# Designing a nanobody against a RelE/ParE family toxin

The starting design was a 123-residue nanobody modelled against a largely helical surface of its target, a bacterial RelE/ParE family toxin from a type II toxin-antitoxin system.

Target sequence: MSRSLAFRRQARQEFDAAGDWYERERSGLGQAFLAEVERVLQRVVSNPEAFPEVLEGIRKAVIKRFPYCLYFRIRGEVIVVLAVFHSARNPAVWRTRK

Starting design: QLQLQESGPGLVKPSETLSLTCTVSGGSISVLFGAWGWIRQPPGKGLEWIGHILLGEPPKYNPSLENRVTISVDTSKNQFSLKLSSVTAADTAVYYCARVKNPWSRELSFDVRGQGTLVTVSS

In silico complex, binder last:
């Protein structure tokens, strides 16, 4: 049994904005982004401890083929996604998220 | 592999509420971020979009049905549902649950759908 998954509002907004942006850049690219995020999240909920801790309690997952990373925290039986963030952006934007 | 299956009564009386459930297997509805929706095909007619819901956002409905339709999600049961109130014979159709292929595309298309279930509205 996998843990359940929750997105913080800001992380959900980041995900939706990225998907929308990729789809506007090229038809079908948003769908490809969605597929890669889903693949990563299945791995995260199955084995979240396999992902490196980059700050106290915060782990990082790289999104294959896209310059985005997903940041999450394990809170009991729930995986909380804190950010879906372009690799080049300043991490200070999300570091204080709980 | 992701699979969707409709369930619910095949016969509904006029003026009552049509209620269907779609069970998702082979993946978690809370992790799969496509939009989850309902379409129908009345006898001898083309497919008609009823509505869909992207988890965490308000549902979107076909304007011709919006005052009678409710779509909801139960992530704990990995299910989503359709309620269509005040049915008439015109609501007789094969009903399908489906996943919208690309939630950001302007063109609706579906990458997975159920086998369909006939709902007859009859006295």
């Amino acid at each position: 049994m996998s843990r359940s998954l929750a997105f913080r509002r800001q992380a959900r907004q980041e995900f939706d904005a990225a998907g929308d942006w990729y789809e506007r850049e090229r038809s079908g690219l948003g769908q490809a982004f969605l597929a890669e995020v889903e693949r990563v999240l299945q791995r995260v909920v199955s084995n979240p401890e396999a992902f490196p801790e980059v700050l106290e309690g915060i782990r990082k997952a790289v999104i294959k083929r896209f310059p985005y990373c997903l940041y999450f925290r394990i809170r009991g039986e729930v995986i909380v996604v804190l950010a879906v963030f372009h690799s080049a952006r300043n991490p200070a934007v999300w570091r204080t998220r709980k | 592999q992701l699979q969707l299956q409709e369930s619910g009564p095949g016969l509904v009386k006029p003026s009552e509420t049509l209620s269907l459930t779609c069970t998702v297997s082979g993946g978690s509805i809370s992790v799969l971020f496509g939009a989850w929706g309902w379409i129908r095909q009345p006898p001898g007619k083309g497919l008609e979009w009823i509505g869909h819901i992207l988890l965490g956002e308000p549902p979107k409905y076909n304007p011709s049905l919006e005052n009678r339709v409710t779509i909801s999600v139960d992530t704990s049961k990995n299910q989503f549902s359709l309620k269509l109130s005040s049915v008439t014979a015109a609501d007789t159709a094969v009903y399908y649950c489906a996943r919208v292929k690309n939630p950001w595309s302007r063109e609706l298309s579906f990458d997975v759908r159920g086998q369909g279930t006939l709902v007859t509205v009859s006295s």

Numbering runs sequentially along each chain, not by an antibody scheme. In the binder's CDR1 loop, Phe33 rested on the target's hydrophobic Phe7, Phe15, Leu34 and Leu41. CDR2 hydrogen-bonded to target Arg12, while Trp104 in CDR3 lay across target Gly19 and Gly30. All structures and changes in binding described here were computed, and none was confirmed by measurement.

## Step 1: L32K, F33I, G34W

In CDR1, Leu32 touched target Glu38, Phe33 covered the hydrophobic patch, and Gly34 grazed target Leu34 and Glu38. The variant was predicted to engage the target far less strongly than the starting design did. No reliable pose emerged, perhaps because a ring was lost from the patch or tryptophan crowded the loop.

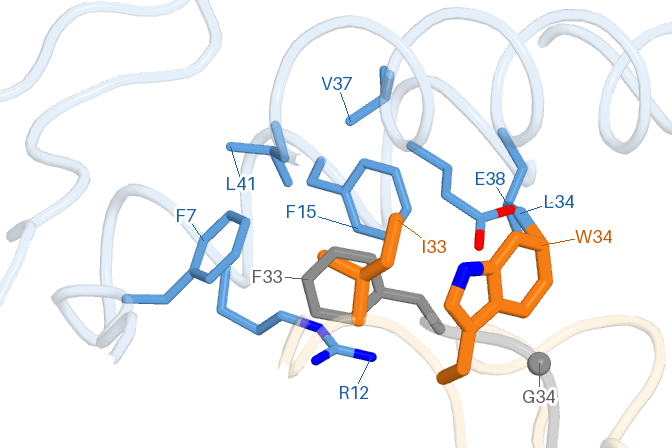
F33I and G34W are shown near target Phe7, Phe15 and Glu38, with old side chains gray, new ones orange and target residues blue. Dashes in these pictures mark polar contacts in a single prediction; the discussion ignores those that don't recur across predictions.

## Step 2: L55F, K101R, W104Y

Leu55 in CDR2 made a backbone hydrogen bond to target Arg12. In CDR3, Lys101 touched target Gln31, and Trp104 covered the target's glycines. Expected binding was far weaker than the starting design's. The variant could not be placed with confidence, leaving the cause open.

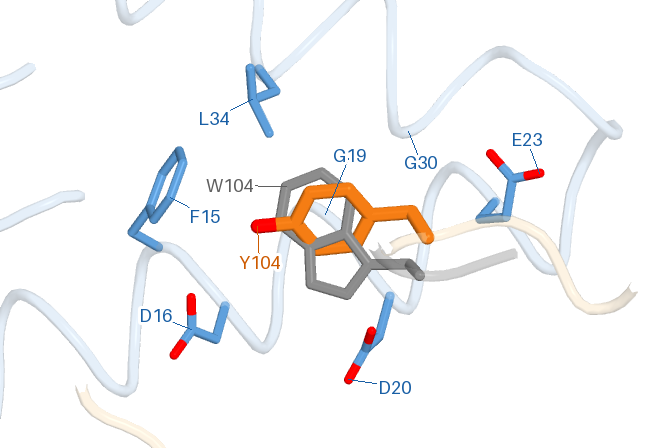
W104Y is shown with target Phe15, Gly19 and Gly30.

## Step 3: V31K, F33Y, P103T

Binder Val31 touched target Leu41 and Gln42, while binder Phe33 and Pro103 both met target Leu34. Under these replacements, predicted binding was much worse, with no dependable pose. Polar groups may have been costly to bury against hydrophobic residues.

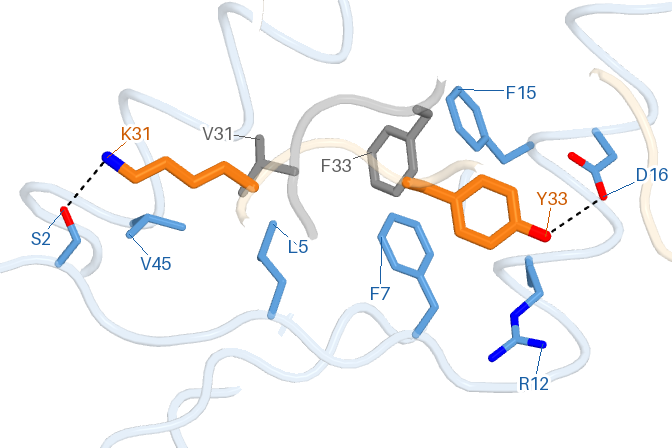
F33Y and V31K are shown with target Leu5, Phe7 and Phe15.

## Step 4: K101R, W104Y, S105G

Within CDR3, Lys101 met target Gln31, Trp104 spanned the glycine surface, and Ser105 brushed target Glu23. The computed binding outlook was strongly negative, so the start remained the working design. The pose was unresolved, and the recurrence of K101R and W104Y cast suspicion on both without separating them.

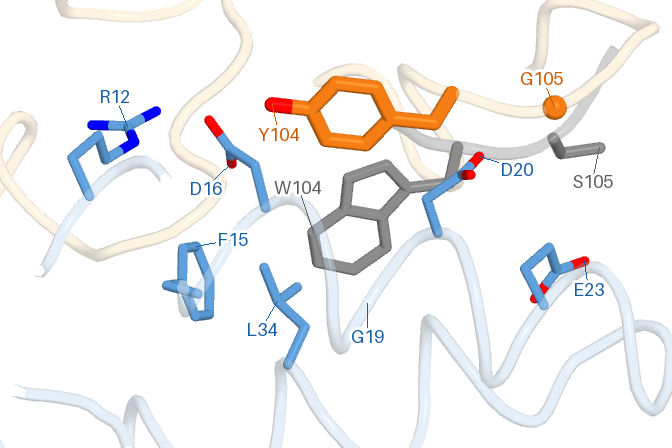
W104Y and S105G are overlaid on the earlier pose, near target Gly19 and Glu23.

## Step 5: P58L, P59T

Neither of these CDR2 prolines had a lasting target contact. The variant was predicted to engage the target more strongly than the working design did, and both replacements were kept.

The pose shifted, and binder Leu58 settled against target Arg12 and Asp16, while Thr59 stayed free. Binder Leu54 and Leu55 reached the hydrophobic patch as Val31 and Leu32 lost contacts. Proline restricts the backbone, so removing the pair may have let CDR2 fit closer.

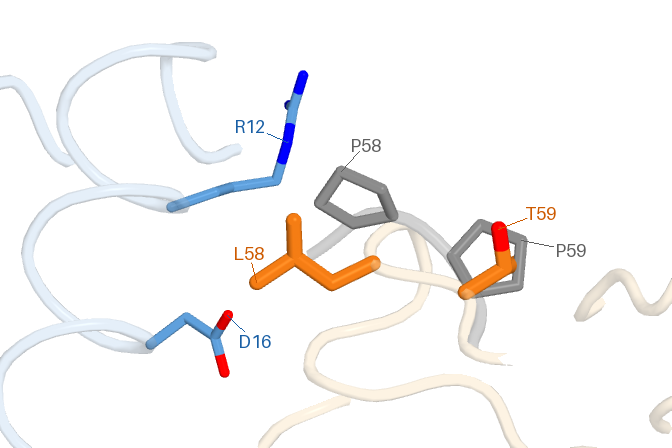
P58L and P59T are shown near target Arg12 and Asp16, with the old binder overlaid on the new pose.

## Step 6: S30N, L58P, T59P

Binder Leu58 lay against target Arg12 and Asp16, whereas binder Ser30 and Thr59 had no steady partners. Expected binding was far weaker than the working design's. No convincing pose formed, consistent with the prolines being unfavorable, although S30N could have contributed.

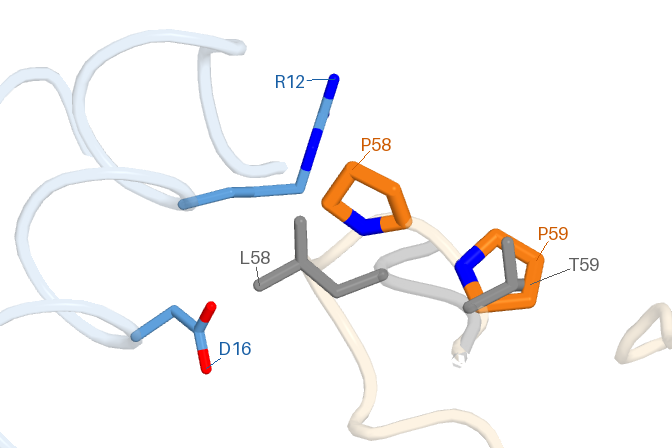
L58P and T59P are overlaid on the earlier pose, beside target Arg12 and Asp16.

## Step 7: E57D, V100E, W104F

Binder Glu57 formed a salt bridge with target Arg12, and binder Val100 had no stable contact. Binder Trp104 covered the glycines and hydrogen-bonded to target Asp16. Under these replacements, modelled binding was better, and all three were carried forward.

Binder Asp57 touched target Ala6 and hydrogen-bonded to target Arg12 and the Phe7 backbone. Binder Phe104 still covered the glycines, without the hydrogen bonds, and Glu100 remained unengaged. The shorter acid may have suited the target's strand, though no replacement was tested alone.

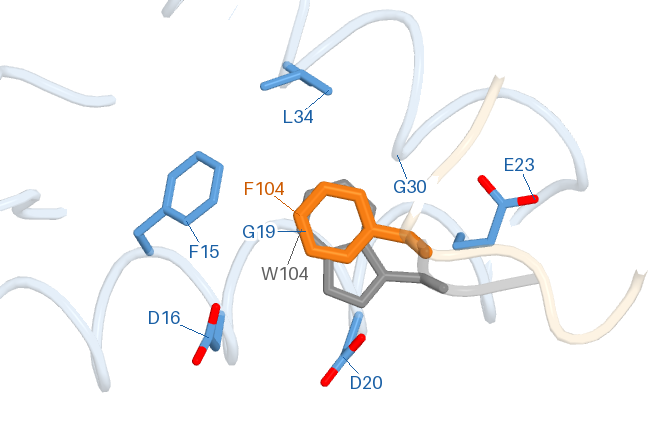
W104F is shown with target Asp16, Gly19 and Gly30.

## Step 8: L54R, N102G, F104Y

Binder Leu54 touched target Phe15 and Leu34, binder Asn102 hydrogen-bonded to target Glu23, and Phe104 lay over the glycines. The predicted binding outlook was strongly negative, with no trustworthy pose. A charge on the hydrophobic patch, a lost hydrogen bond or the added hydroxyl could each have hurt.

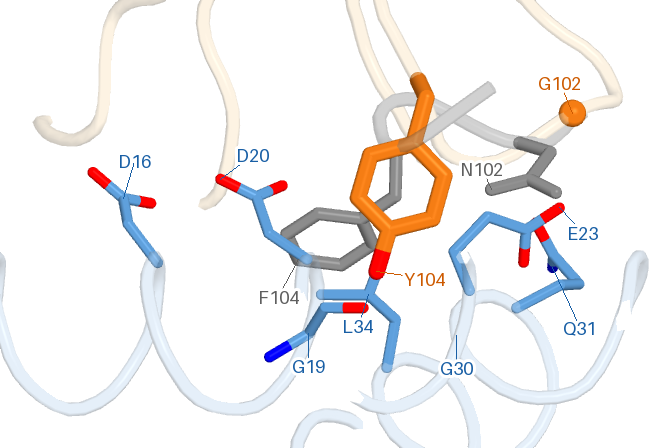
F104Y and N102G are shown with target Gly19, Glu23 and Gln31.

## Step 9: S30N, D57E, L58P

Binder Ser30 grazed target Ser2, Asp57 held the target's strand, and Leu58 now touched target Phe7, Arg12 and Phe15. The variant was predicted to engage the target far less strongly than the working design did.

In a shifted pose, binder Pro58 made no steady contact, and Glu57 paired with target Arg12 but approached the negative Asp16. Lost packing and repulsion probably outweighed that salt bridge.

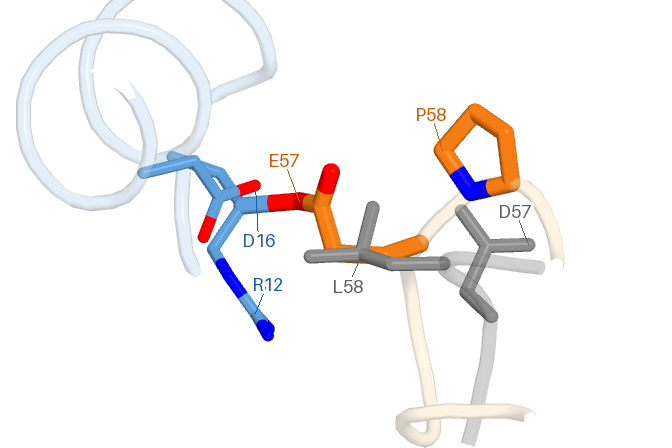
D57E and L58P are shown near target Arg12 and Asp16, with the old binder overlaid on the new pose.

## Step 10: S30I, L32G, L58M

Binder Ser30 and Leu32 only skimmed the target, while Leu58 sat against target Phe7, Arg12 and Phe15. Expected binding was weaker than the working design's. Methionine kept leucine's partners, but binder Phe33 lost target Leu5 and Val45, possibly because the neighboring glycine loosened CDR1.

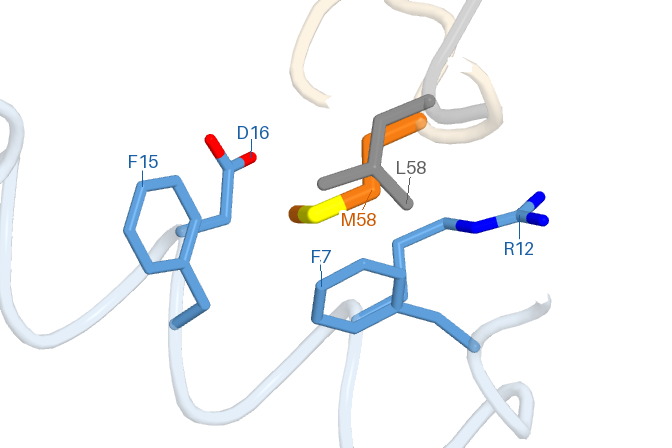
L58M is shown with target Phe7, Arg12 and Phe15.

## Step 11: G56A, S105G

Binder Gly56 had no regular partner, and Ser105 lightly touched target Glu23. Under this pair, predicted binding was worse. The contacts were essentially unchanged and did not explain the loss.

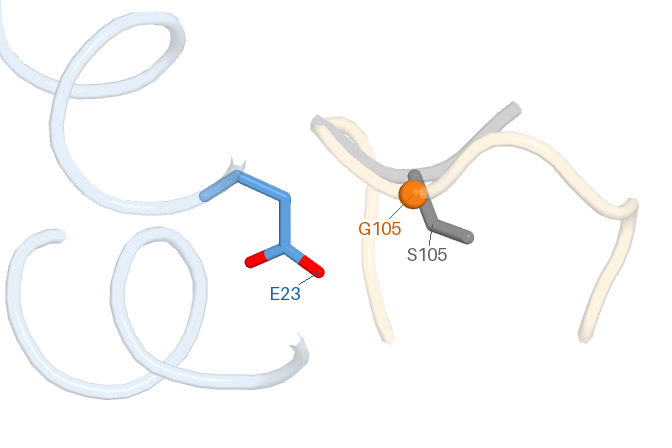
S105G is shown beside target Glu23.

## Step 12: I29G, G56A, S105K

Binder Ile29 and Gly56 lacked steady contacts, and Ser105 again just reached target Glu23. The computed binding outlook was positive, and this became the working design.

Binder Lys105 formed a salt bridge with target Glu23 and a hydrogen bond to target Ser27. Binder Lys60 paired with target Asp20, Ala56 grazed the target's strand, and Gly29 stayed free. Charge pairing plausibly helped, although the lysine was not tested alone.

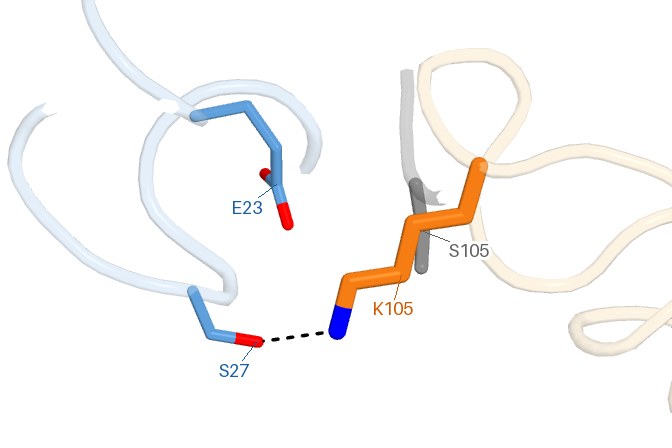
S105K is shown with target Glu23 and Ser27.

## Step 13: L32T, L54F, L55W

Binder Leu32 touched target Leu5 and Val45, Leu54 met target Phe15, and Leu55 met target Leu5, Phe7 and Leu41. The variant was predicted to engage the target far less strongly than the working design did.

Both rings found additional partners, but binder Thr32 disengaged, and neither it nor Trp55 reached target Leu5. The added bulk apparently could not compensate for the leucines' fit.

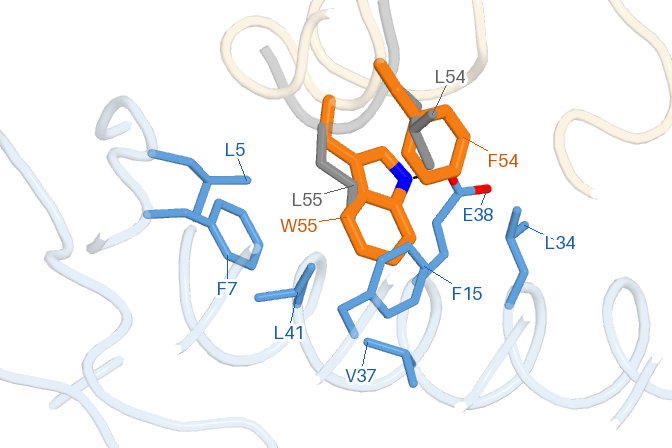
L55W and L54F are shown with target Phe7, Phe15, Leu34 and Glu38.

## Step 14: L32S, L55M, N102T

Binder Leu32 and Leu55 shared target Leu5, and Asn102 hydrogen-bonded to target Glu23. Expected binding was weaker than the working design's. Binder Ser32 lost contact, Met55 moved toward target Phe15 and Val37, and Thr102 lacked the hydrogen bond. Any of these might have mattered.

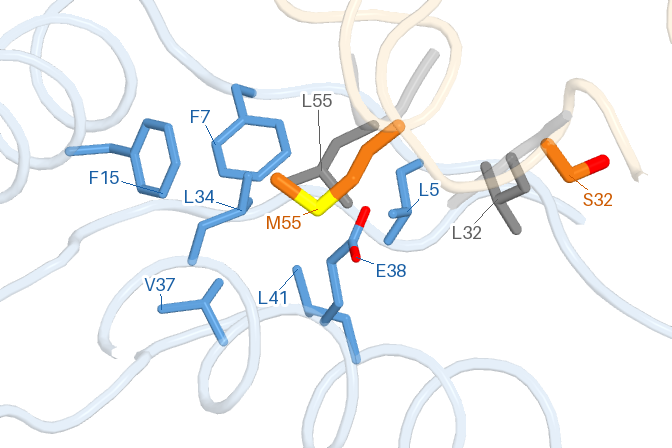
L55M and L32S are shown with target Leu5, Phe7 and Val37.

## Step 15: S30F, G34L, F104W

Binder Ser30 was free, Gly34 made a backbone hydrogen bond to target Glu38, and Phe104 covered the glycines. Under these replacements, modelled binding was worse.

The pose shifted. Binder Phe30 took over target Glu38 and Leu41 from binder Phe33, and position 34 lost its hydrogen bond. Binder Trp104 regained its bonds to target Asp16, but the rearrangement of CDR1 may have cost more.

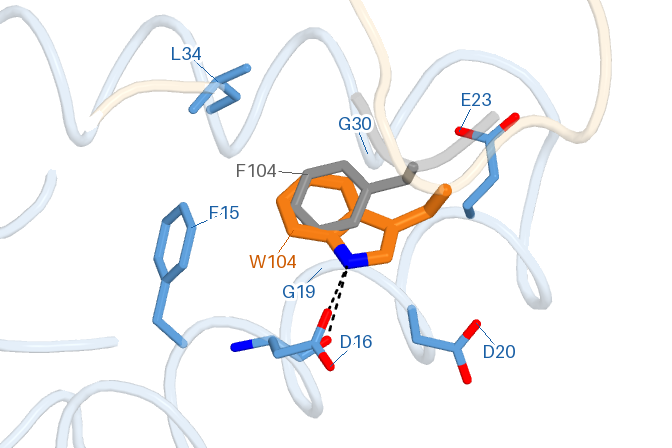
F104W is shown with target Asp16, Gly19 and Gly30.

## Step 16: L58D, K105D

Binder Leu58 rested on target Phe7, Arg12 and Phe15, and Lys105 paired with target Glu23. The predicted binding outlook was negative.

Binder Asp58 lost both aromatic partners and sat near target Asp16, while Asp105 faced target Glu23. Binder Lys60 also lost its salt bridge. Repulsion from this acidic helix was a likely cause.

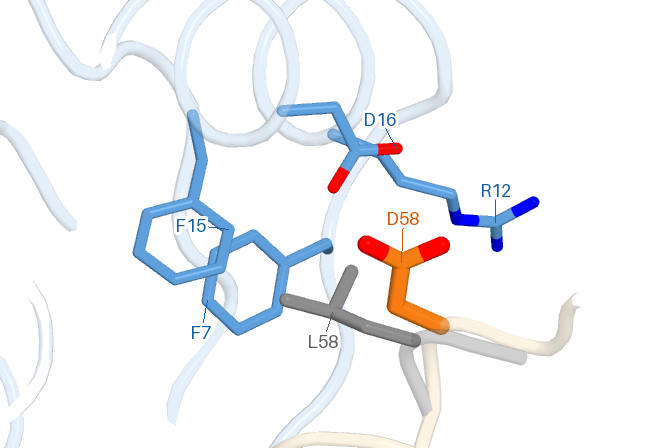
L58D is shown with target Phe7, Arg12, Phe15 and Asp16.

## The final design

The best design came from step 12 and carried I29G, G56A, E57D, P58L, P59T, V100E, W104F and S105K. Its predicted binding was far better than the start's, with a confidently modelled interface.

Final sequence: QLQLQESGPGLVKPSETLSLTCTVSGGSGSVLFGAWGWIRQPPGKGLEWIGHILLADLTKYNPSLENRVTISVDTSKNQFSLKLSSVTAADTAVYYCAREKNPFKRELSFDVRGQGTLVTVSS

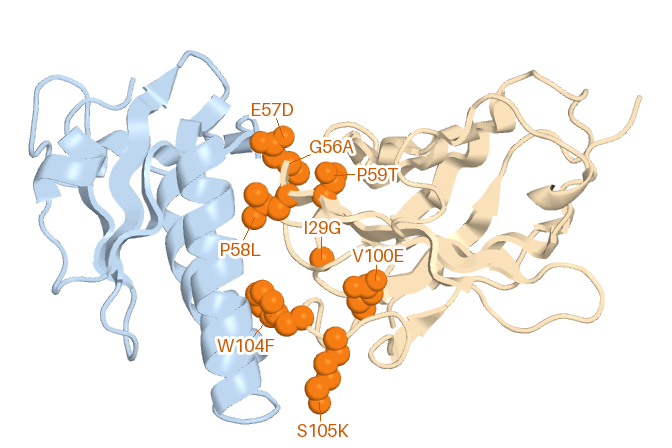
The final complex is shown with the target pale blue, the binder pale orange and side chains that differ from the start as orange spheres.

## What this target wants

The predictions favored hydrophobic side chains over target Leu5, Phe7, Phe15 and Leu41, supplied by binder Phe33 and leucines at 32, 54, 55 and 58. They also favored a flat ring at binder position 104, phenylalanine in the best design, where target Gly19 and Gly30 leave room.

Around this core, the favored binder offered hydrogen bonds from Asp57 to the target's strand, from Gly34 to target Glu38, and from Asn102 to target Glu23. Its Lys60 and Lys105 complemented target Asp20 and Glu23.

Because replacements came in groups, the warnings are inferences. The predictions argued against proline at binder position 58, acids at 58 and 105, tyrosine at 104, small or polar residues at 32, and extra bulk at 34, 54 and 55, even where it added contacts.